# Fitting a minibinder to a WG repeat-containing protein

The surface this binder covers is made mostly of loops, with a few strand residues alongside. It mixes greasy and aromatic side chains with exposed backbone and many acidic groups. It belongs to a WG repeat-containing protein from Kordiimonas gwangyangensis, and the sequence shown may be just one domain.

Target sequence: MMPSPIPLGEAGTCVQGEAMYVIEGGESYGFSAGDGSVLLSPKYTLAMDFDGKPYAYADGYYIDATGTQLFRAFHYDNGPDYLVEGRRRYIDGDLVGFLDECLRVAVPARFTFAEPFWNGLALVCIGCVVAPGGEHRRMVGGQWGAVDRHGQARIPVEFDEAEARRRIAALRR

Starting binder, 65 residues: MNFSLRIVTEERPKPVKHRVFVIDEDGDVDEDSEPALQFHYPPGDRPYFRFFLRLLKLLIRRLRR

Backbone model:
């Protein structure tokens, strides 16, 4: 267990702008402001708002109220990643990192793959590849380790997956 | 084109997990295979529920062609 809780979002500066809500037009989605005025006319195939945050998800990207693509989302359950322990995954190039709730980079994109955080640690790998099959992406090979919510390696990225998981479990005791 | 959807609901542990499988005219699905859609209903996650409904609508539209 990581003994010190870290307050998330309390002192930081979030993305600013108009609140964003999904609207539908025909077979496409757009976004409106809180007063109902249209911010982005329907043109996206898939869209998600975050209960009036000044950012949204559209067609693979987190966007702001002007439609500017801020980050490519990491996809889980066929949609943008969930916020878990104040972190959600994003992709830059072919690499995975973590954003906070305000879309600030909390962990720079430097891993081939990363699991979501659990009890302060995220399992990560470099050089792992996707294996066929399964309900979720299954990674094989590569070197594995773990980072905290600030990106510090608590387990060096140099083990196979099984050993990295054993070391994570040892830290949690 | 004929198809049907099988929604497999796993209620333990919470939150509830739903998996959607497309069943073609042969009528068989291996529930150990990758589902067409997955989603969860954690408490307070209304945006993800609404998003799942949009995904389901899109899946149905594409299957109808």
């Amino acid at each position: 267990m990581m003994p010190s809780p870290i307050p998330l979002g309390e002192a930081g500066t979030c993305v600013q702008g108009e609140a964003m809500y999904v609207i539908e037009g025909g077979e496409s989605y757009g976004f409106s402001a809180g007063d109902g005025s249209v911010l982005l006319s329907p043109k996206y195939t898939l869209a998600m708002d975050f209960d009036g945050k000044p950012y949204a998800y559209a067609d693979g990207y987190y966007i702001d109220a002007t439609g500017t693509q801020l980050f490519r989302a990491f996809h889980y359950d066929n949609g943008p990643d969930y916020l878990v322990e104040g972190r959600r995954r994003y992709i830059d190039g072919d690499l995975v990192g973590f954003l906070d709730e305000c879309l600030r980079v909390a962990v720079p994109a430097r891993f081939t793959f990363a699991e979501p955080f659990w009890n302060g640690l995220a399992l990560v790998c470099i050089g792992c590849v996707v294996a066929p099959g399964g309900e979720h992406r299954r990674m094989v090979g590569g070197q594995w380790g773990a980072v905290d919510r600030h990106g510090q390696a608590r387990i060096p990225v140099e083990f196979d997956e099984a050993e990295a998981r054993r070391r994570i479990a040892a830290l949690r005791r | 084109m004929n198809f049907s959807l099988r929604i497999v609901t796993e209620e333990r542990p919470k939150p509830v997990k739903h998996r959607v499988f497309v069943i073609d005219e042969d009528g068989d699905v291996d529930e150990d295979s990758e589902p067409a859609l997955q989603f969860h209903y954690p408490p307070g996650d209304r945006p993800y529920f609404r998003f799942f409904l949009r995904l389901l609508k899109l899946l149905i539209r594409r299957l109808r062609r």

The binder's helix lies across the target's Thr45 to Asp51 loop and reaches toward its Val22, Glu24, Glu27 and Tyr29. The binder's third strand runs beside a second target loop, Tyr76 to Tyr82. Every replacement below is made in the binder, on the best design so far, which at first is the starting sequence. All structures and outcomes here are model predictions, untested by experiment.

## The middle of the helix and the neighboring strand

Ala36Pro with Phe51Leu leaves a much weaker predicted binder. The binder's Phe51, midway along the helix, originally nestles among target Leu46, Ala47, Met48, Tyr57, Gly79 and Pro80, while its Ala36 makes no lasting contact. The variant cannot be placed reliably on the target. Leucine may underfill the space, or proline may disturb the strand.

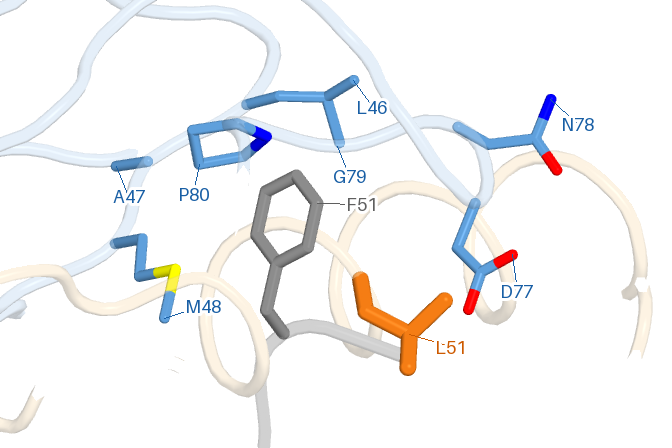
Phe51Leu laid onto the earlier pose near target Leu46, Met48 and Pro80, with the old side chain gray, the new one orange and target residues blue. Here and below, any dashes link polar atoms that lie close in one sampled model; the text goes by what most predictions agree on, which may be fewer bonds.

The design bearing Pro15Tyr and Phe39Leu is expected to stick far worse than the best design so far. The binder's Pro15 sits in a loop with no steady hold on the target, and its strand residue Phe39 only grazes target Asp77 and Tyr82. No dependable bound structure emerges, and such faint contacts do not explain why.

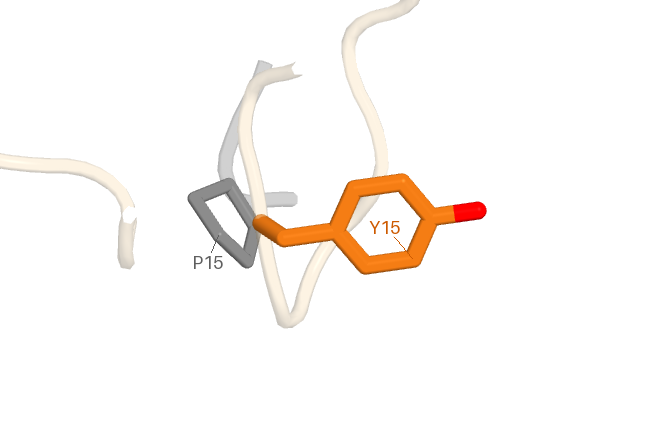
Pro15Tyr laid onto the earlier pose, with no target residue close enough to draw.

If Phe51Tyr is made alone, binding is probably compromised. Tyrosine keeps the ring that lies between the two target loops but adds a hydroxyl, which is costly to bury without a partner. The modelled placement is too uncertain to show whether it finds one, and the starting sequence stays.

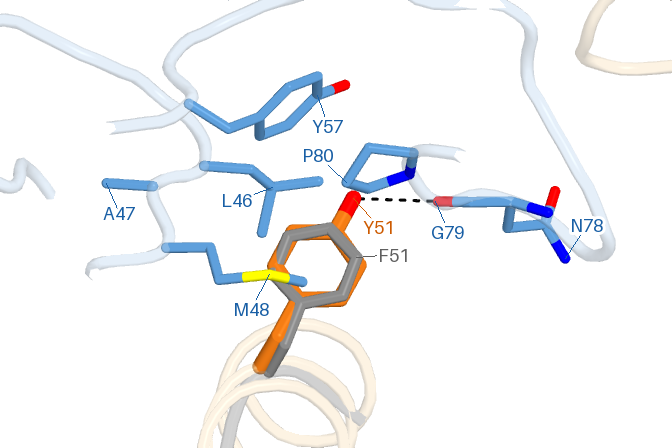
Phe51Tyr among target Leu46, Met48, Tyr57, Asn78 and Pro80.

## The start of the helix and the strand edge

The design combining Glu31Ala, Leu37Ile and Pro47His is predicted to bind more tightly than the best design so far. Near the start of the binder's helix, Pro47 touches only target Asp51. Histidine lies along target Met48 through Asp51 and hydrogen-bonds to Asp51, a natural pairing of a polar ring with a carboxylate. Binder position 31 remains out of contact and position 37 still just brushes target Asn78. Elsewhere, the binder's Gln38 gains a backbone-to-backbone hydrogen bond with target Asn78, and its Phe39 meets target Gly79. Histidine is a plausible contributor, though it is not tested alone. All three replacements carry forward.

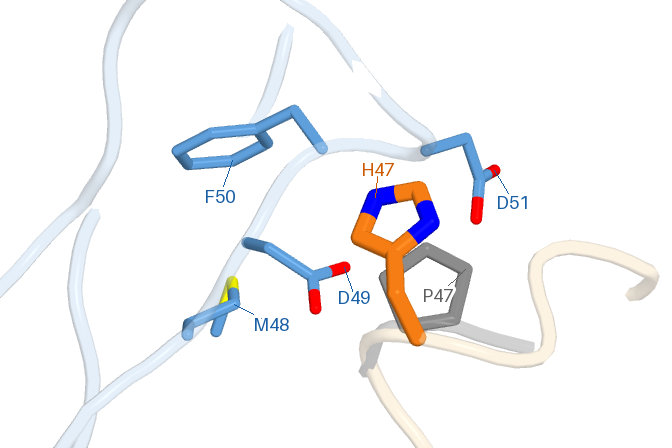
Pro47His beside target Met48, Asp49, Phe50 and Asp51.

With Tyr48Arg and Lys57His, predicted binding is much less strong. The binder's Arg48 keeps the tyrosine's contacts with target Met48 and Tyr82 and bonds to the backbone of target Pro80. Farther along the helix, His57, shorter than lysine and usually neutral, gives up the salt bridge to target Glu24. The new backbone pairing at binder position 38 also disappears, and binder Phe51 slips off target Leu46, suggesting a wider disturbance.

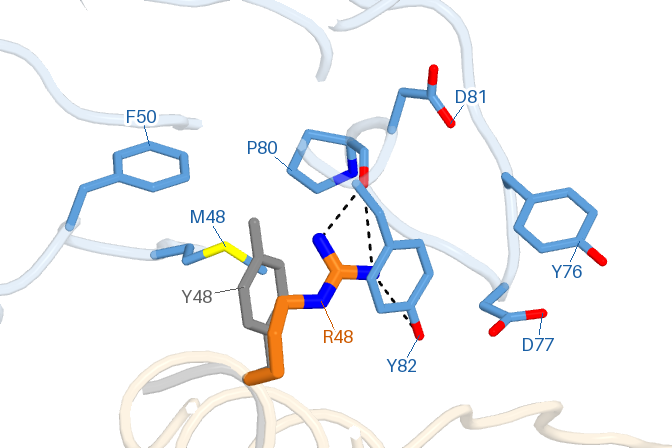
Tyr48Arg near target Met48, Pro80, Asp81 and Tyr82.

Modelling suggests that the binder gains affinity with Gln38Thr and Phe39Leu. Its Thr38 keeps glutamine's contact with target Asp77 and the backbone hydrogen bonds to target Asn78, while its Leu39 touches that loop only lightly. Binder Tyr48 picks up a bond to the backbone of target Pro80, although binder Arg50 loses its salt bridge to target Asp51. Threonine favors strands and may steady this edge, but the two effects cannot be separated. Both replacements are kept, so Phe39Leu is acceptable in this company.

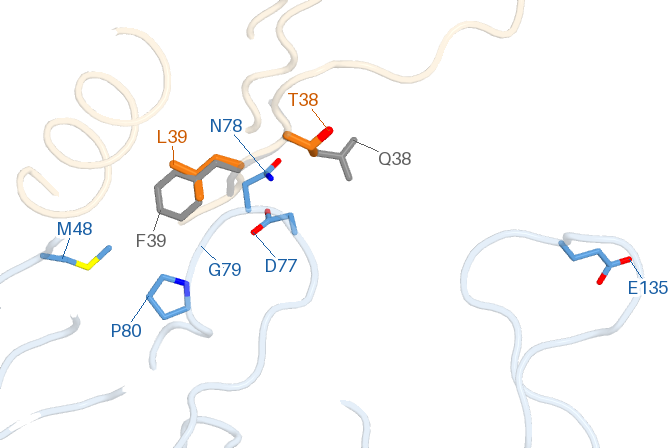
Gln38Thr and Phe39Leu beside target Asp77, Asn78, Gly79 and Pro80.

## The pocket between the loops and the far end of the helix

On this background, Phe51Tyr leaves an about equally good binder in the predictions. The ring keeps the same neighbors, and its hydroxyl bonds to the backbone of target Asn78. That bond may simply repay the cost of burying a polar group. Since the same replacement hurt the starting design, its effect appears to depend on context. Phenylalanine stays.

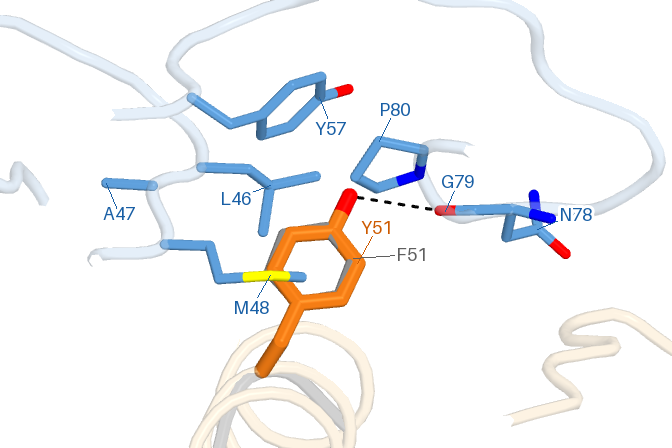
Phe51Tyr with target Leu46, Met48, Tyr57, Asn78 and Pro80.

The binder bearing Ser33Gly, Phe51Tyr and Leu58Ala is predicted to hold on far worse than the best design so far. It has no trustworthy bound position. Because tyrosine alone is tolerated here, suspicion falls on its companions. Alanine removes most of the helix side chain that rests against target Thr45 and Leu46, and glycine may loosen a binder loop that makes no steady contact.

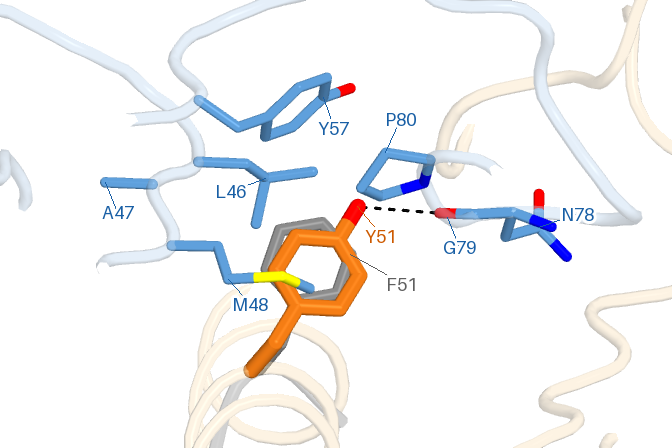
Phe51Tyr surrounded by target Leu46, Ala47, Met48, Gly79 and Pro80.

If Ile37Thr, Tyr41Gln and Arg61His are made together, binding is likely to be badly compromised. The binder's Arg61, late in the helix, forms a salt bridge with target Glu27 that histidine is poorly suited to keep. Its strand residues Ile37 and Tyr41 only skim target Asn78 and Tyr82, respectively, but may support the fold. The model settles on no convincing complex, leaving the cause open.

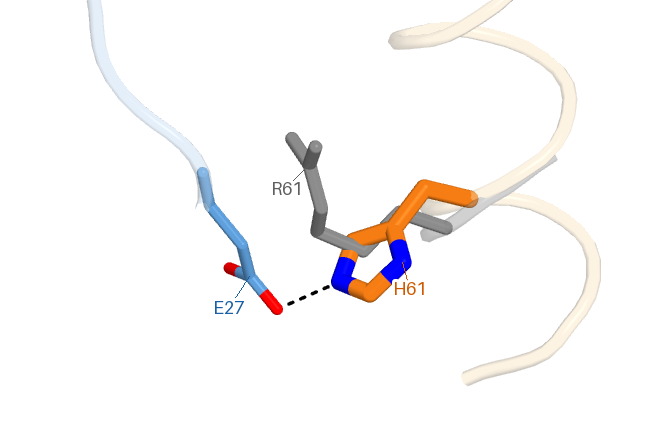
Arg61His beside target Glu27.

The design with Lys17Ile, Ile37Leu and Phe51Tyr is predicted to bind about as tightly as the best design so far. Binder position 17, in the second strand, stays clear of the target. The binder's Leu37 leans more fully on target Asn78, and its Tyr51 again bonds to that residue's backbone. The added contacts bring no evident net benefit, and none of these replacements is kept.

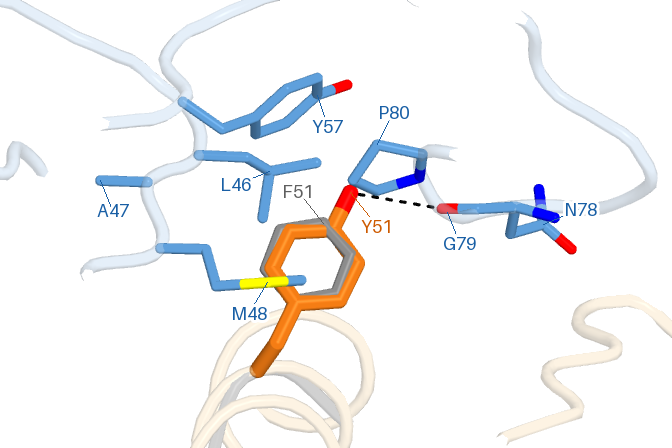
Phe51Tyr near target Leu46, Tyr57, Asn78 and Gly79.

## Where the helix meets the aspartates

With His47Ala alone, predicted binding is far less strong. In the best design so far, the binder's histidine lies against target Asp49 and Phe50 and hydrogen-bonds to Asp51 and the backbone of Asp49. Alanine's methyl has neither that reach nor any polar group, and the variant finds no reliable placement. This single replacement is direct evidence that the histidine matters, probably as an anchor on the acidic loop.

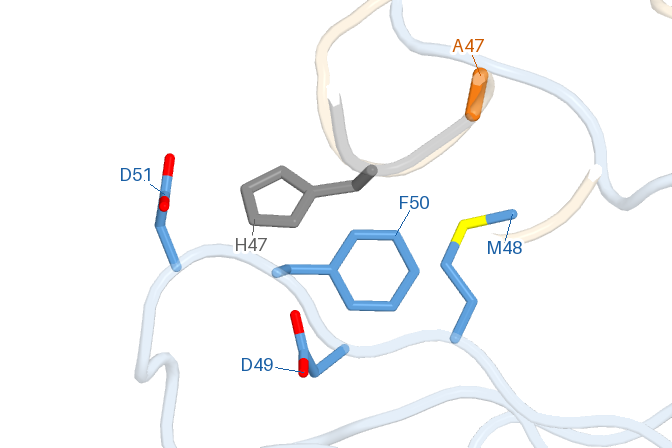
His47Ala laid onto the earlier pose beside target Met48, Asp49, Phe50 and Asp51.

Modelling suggests a large loss of affinity upon His47Ala with Phe51Tyr. Again the bound arrangement is uncertain. Whatever the tyrosine hydroxyl offers one helical turn away, it does not appear to make up for the histidine's bonds to the target aspartates.

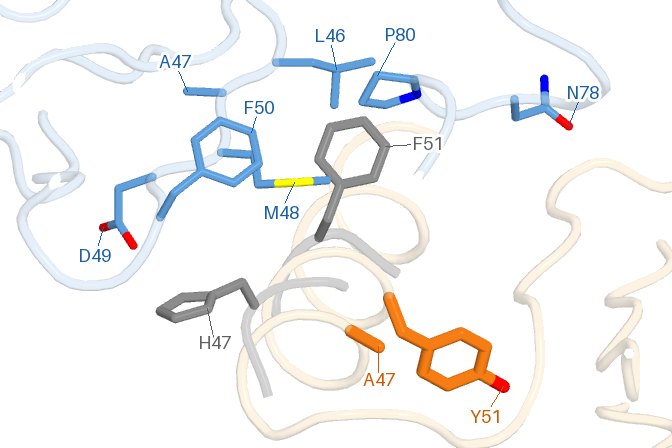
Phe51Tyr and His47Ala laid onto the earlier pose near target Leu46, Met48, Asp49, Asn78 and Pro80.

Ala36Asp and Tyr48Glu leave a binder predicted to be far weaker. The binder's Tyr48 rests against target Met48, Pro80 and Tyr82 and bonds to the backbone of Pro80 and Asp81. Glutamate keeps only glancing contact with Met48 and Tyr82. The binder's Asp36 loses alanine's slight touch on target Asn78, and backbone bonds from binder Thr38 and His40 break despite some new contacts nearby. Losing the ring and bringing negative charge toward an acidic loop could both contribute.

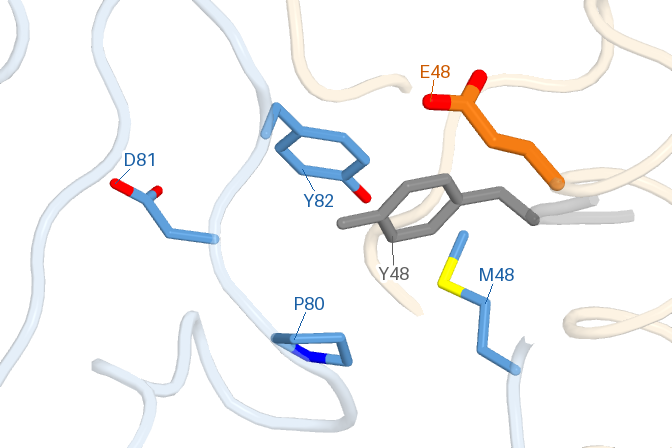
Tyr48Glu near target Met48, Pro80, Asp81 and Tyr82.

The design bearing Pro15Val, Ile37Leu and His47Ala is expected to stick much worse than the best design so far. It yields no credible complex. The binder's Pro15 touches target Tyr82 in the current best, so valine could matter, while leucine at binder position 37 has been tolerated before. Removing the histidine is probably enough to account for the result.

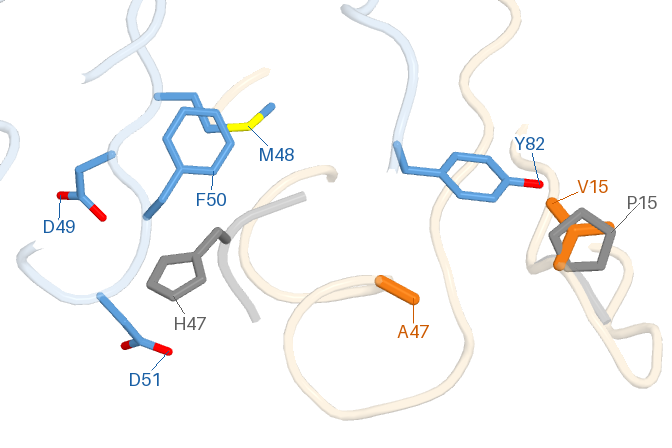
His47Ala and Pro15Val laid onto the earlier pose with target Met48, Asp49, Phe50, Asp51 and Tyr82.

## The binder's loops and the rim of the site

If Pro42Arg and Arg54Tyr are introduced, binding would probably suffer severely. The binder's Pro42, in the loop after the third strand, sits against target Tyr82. Its helix residue Arg54 stretches over target Val22 and Tyr29 and bonds to the backbone of target Ala47, a job that suits a long chain with a polar tip. A stiff ring may not manage both, and losing proline may relax the loop, but the model gives no firm placement to check.

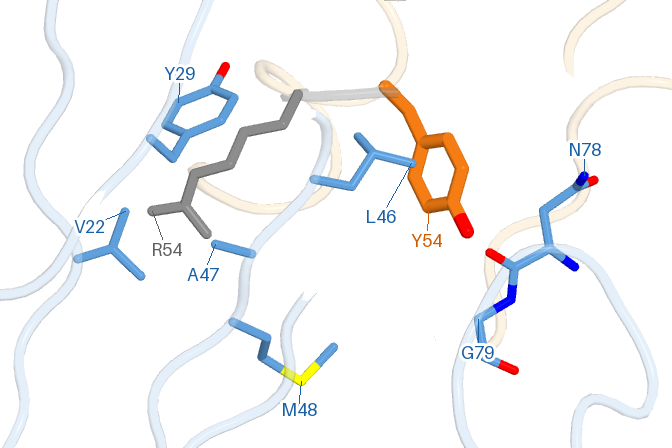
Arg54Tyr laid onto the earlier pose near target Val22, Tyr29, Leu46 and Ala47.

The Lys14Asp design is predicted to bind more tightly than the best design so far. Neither side chain at this binder loop position makes a lasting contact with the target, so the contacts do not explain the gain. Aspartate might favor a useful loop shape, though that is conjecture. The replacement carries forward.

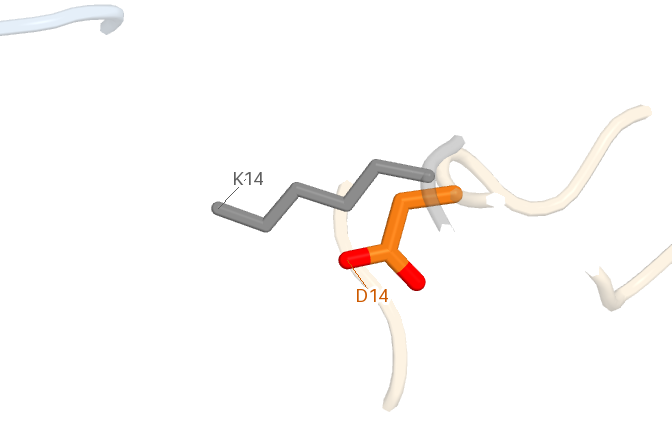
Lys14Asp, with no target residue near enough to be drawn.

With His40Leu and Tyr48Val, the binder is expected to bind far less strongly. Its strand residue His40 lies against target Tyr76 and hydrogen-bonds to Asp77, while its Tyr48 bonds to the target backbone from Pro80 to Tyr82. Neither new side chain can form hydrogen bonds, and valine is also small and ill suited to a helix. These are likely reasons, although no dependable bound structure is available to confirm them.

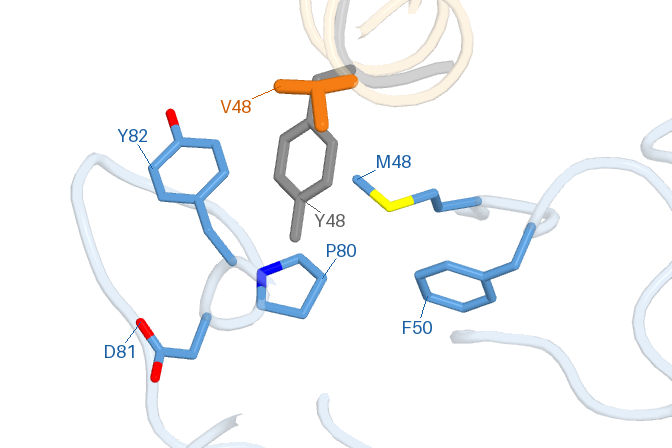
Tyr48Val near target Met48, Phe50, Pro80, Asp81 and Tyr82.

Modelling suggests that Thr38Asn, Tyr41Ile and His47Lys together cost a great deal of affinity. The binder's Asn38 preserves threonine's contacts, and its Ile41 loses a faint touch on target Tyr82. Its Lys47 lies against target Met48 and Phe50 without the histidine's bonds to Asp49 and Asp51. Binder Arg50 gains a salt bridge to target Asp49, but binder Arg61 loses its bridge to target Glu27. Lysine is not tested alone, yet the result hints that histidine's geometry counts for more than positive charge.

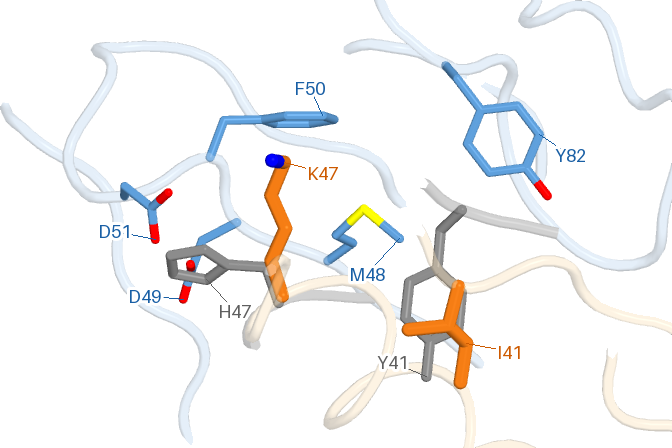
His47Lys and Tyr41Ile with target Met48, Asp49, Phe50, Asp51 and Tyr82.

## What this target wants

The best design overall carries Lys14Asp, Glu31Ala, Leu37Ile, Gln38Thr, Phe39Leu and Pro47His. It is predicted to bind far better than the starting design, with a confidently modelled interface.

Final binder: MNFSLRIVTEERPDPVKHRVFVIDEDGDVDADSEPAITLHYPPGDRHYFRFFLRLLKLLIRRLRR

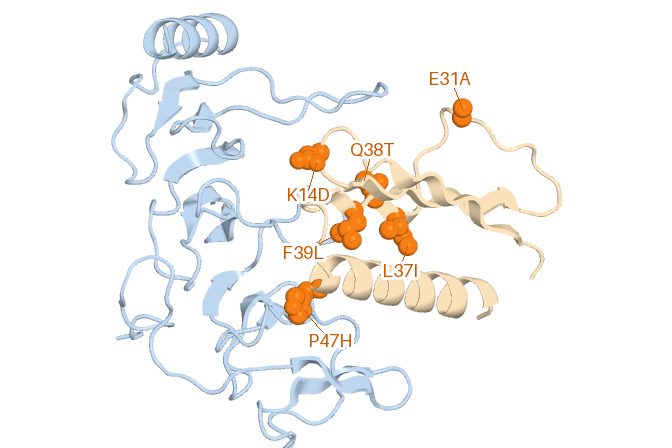
The final complex, with the target pale blue, the binder pale orange and side chains that differ from the start as orange spheres.

The predictions favor a helix with histidine at binder position 47, hydrogen-bonding to target Asp49 and Asp51, and tyrosine at 48, covering target Met48 and bonding to the backbone around Pro80. Binder position 51 suits an aromatic ring between the two loops, with phenylalanine the safer choice and tyrosine at best its equal. Farther along, the favored design holds leucines at 55 and 58 against target Leu46, Arg54 across target Val22 and Tyr29, and Lys57 and Arg61 opposite target Glu24 and Glu27. Support for these comes from modelled contacts and, where they were replaced, only from combined changes.

On the binder's strand, the predictions favor Thr38 pairing its backbone with target Asn78 and His40 bonding to target Asp77. Aspartate at binder position 14 also helps, for reasons the contacts do not reveal.

The clearest thing to avoid is trimming the binder's His47 to alanine. Designs that replace its Tyr48, add acids facing the target's Asp77 loop, or trade the helix's long basic side chains for rings also fare badly in the predictions, though always alongside other replacements.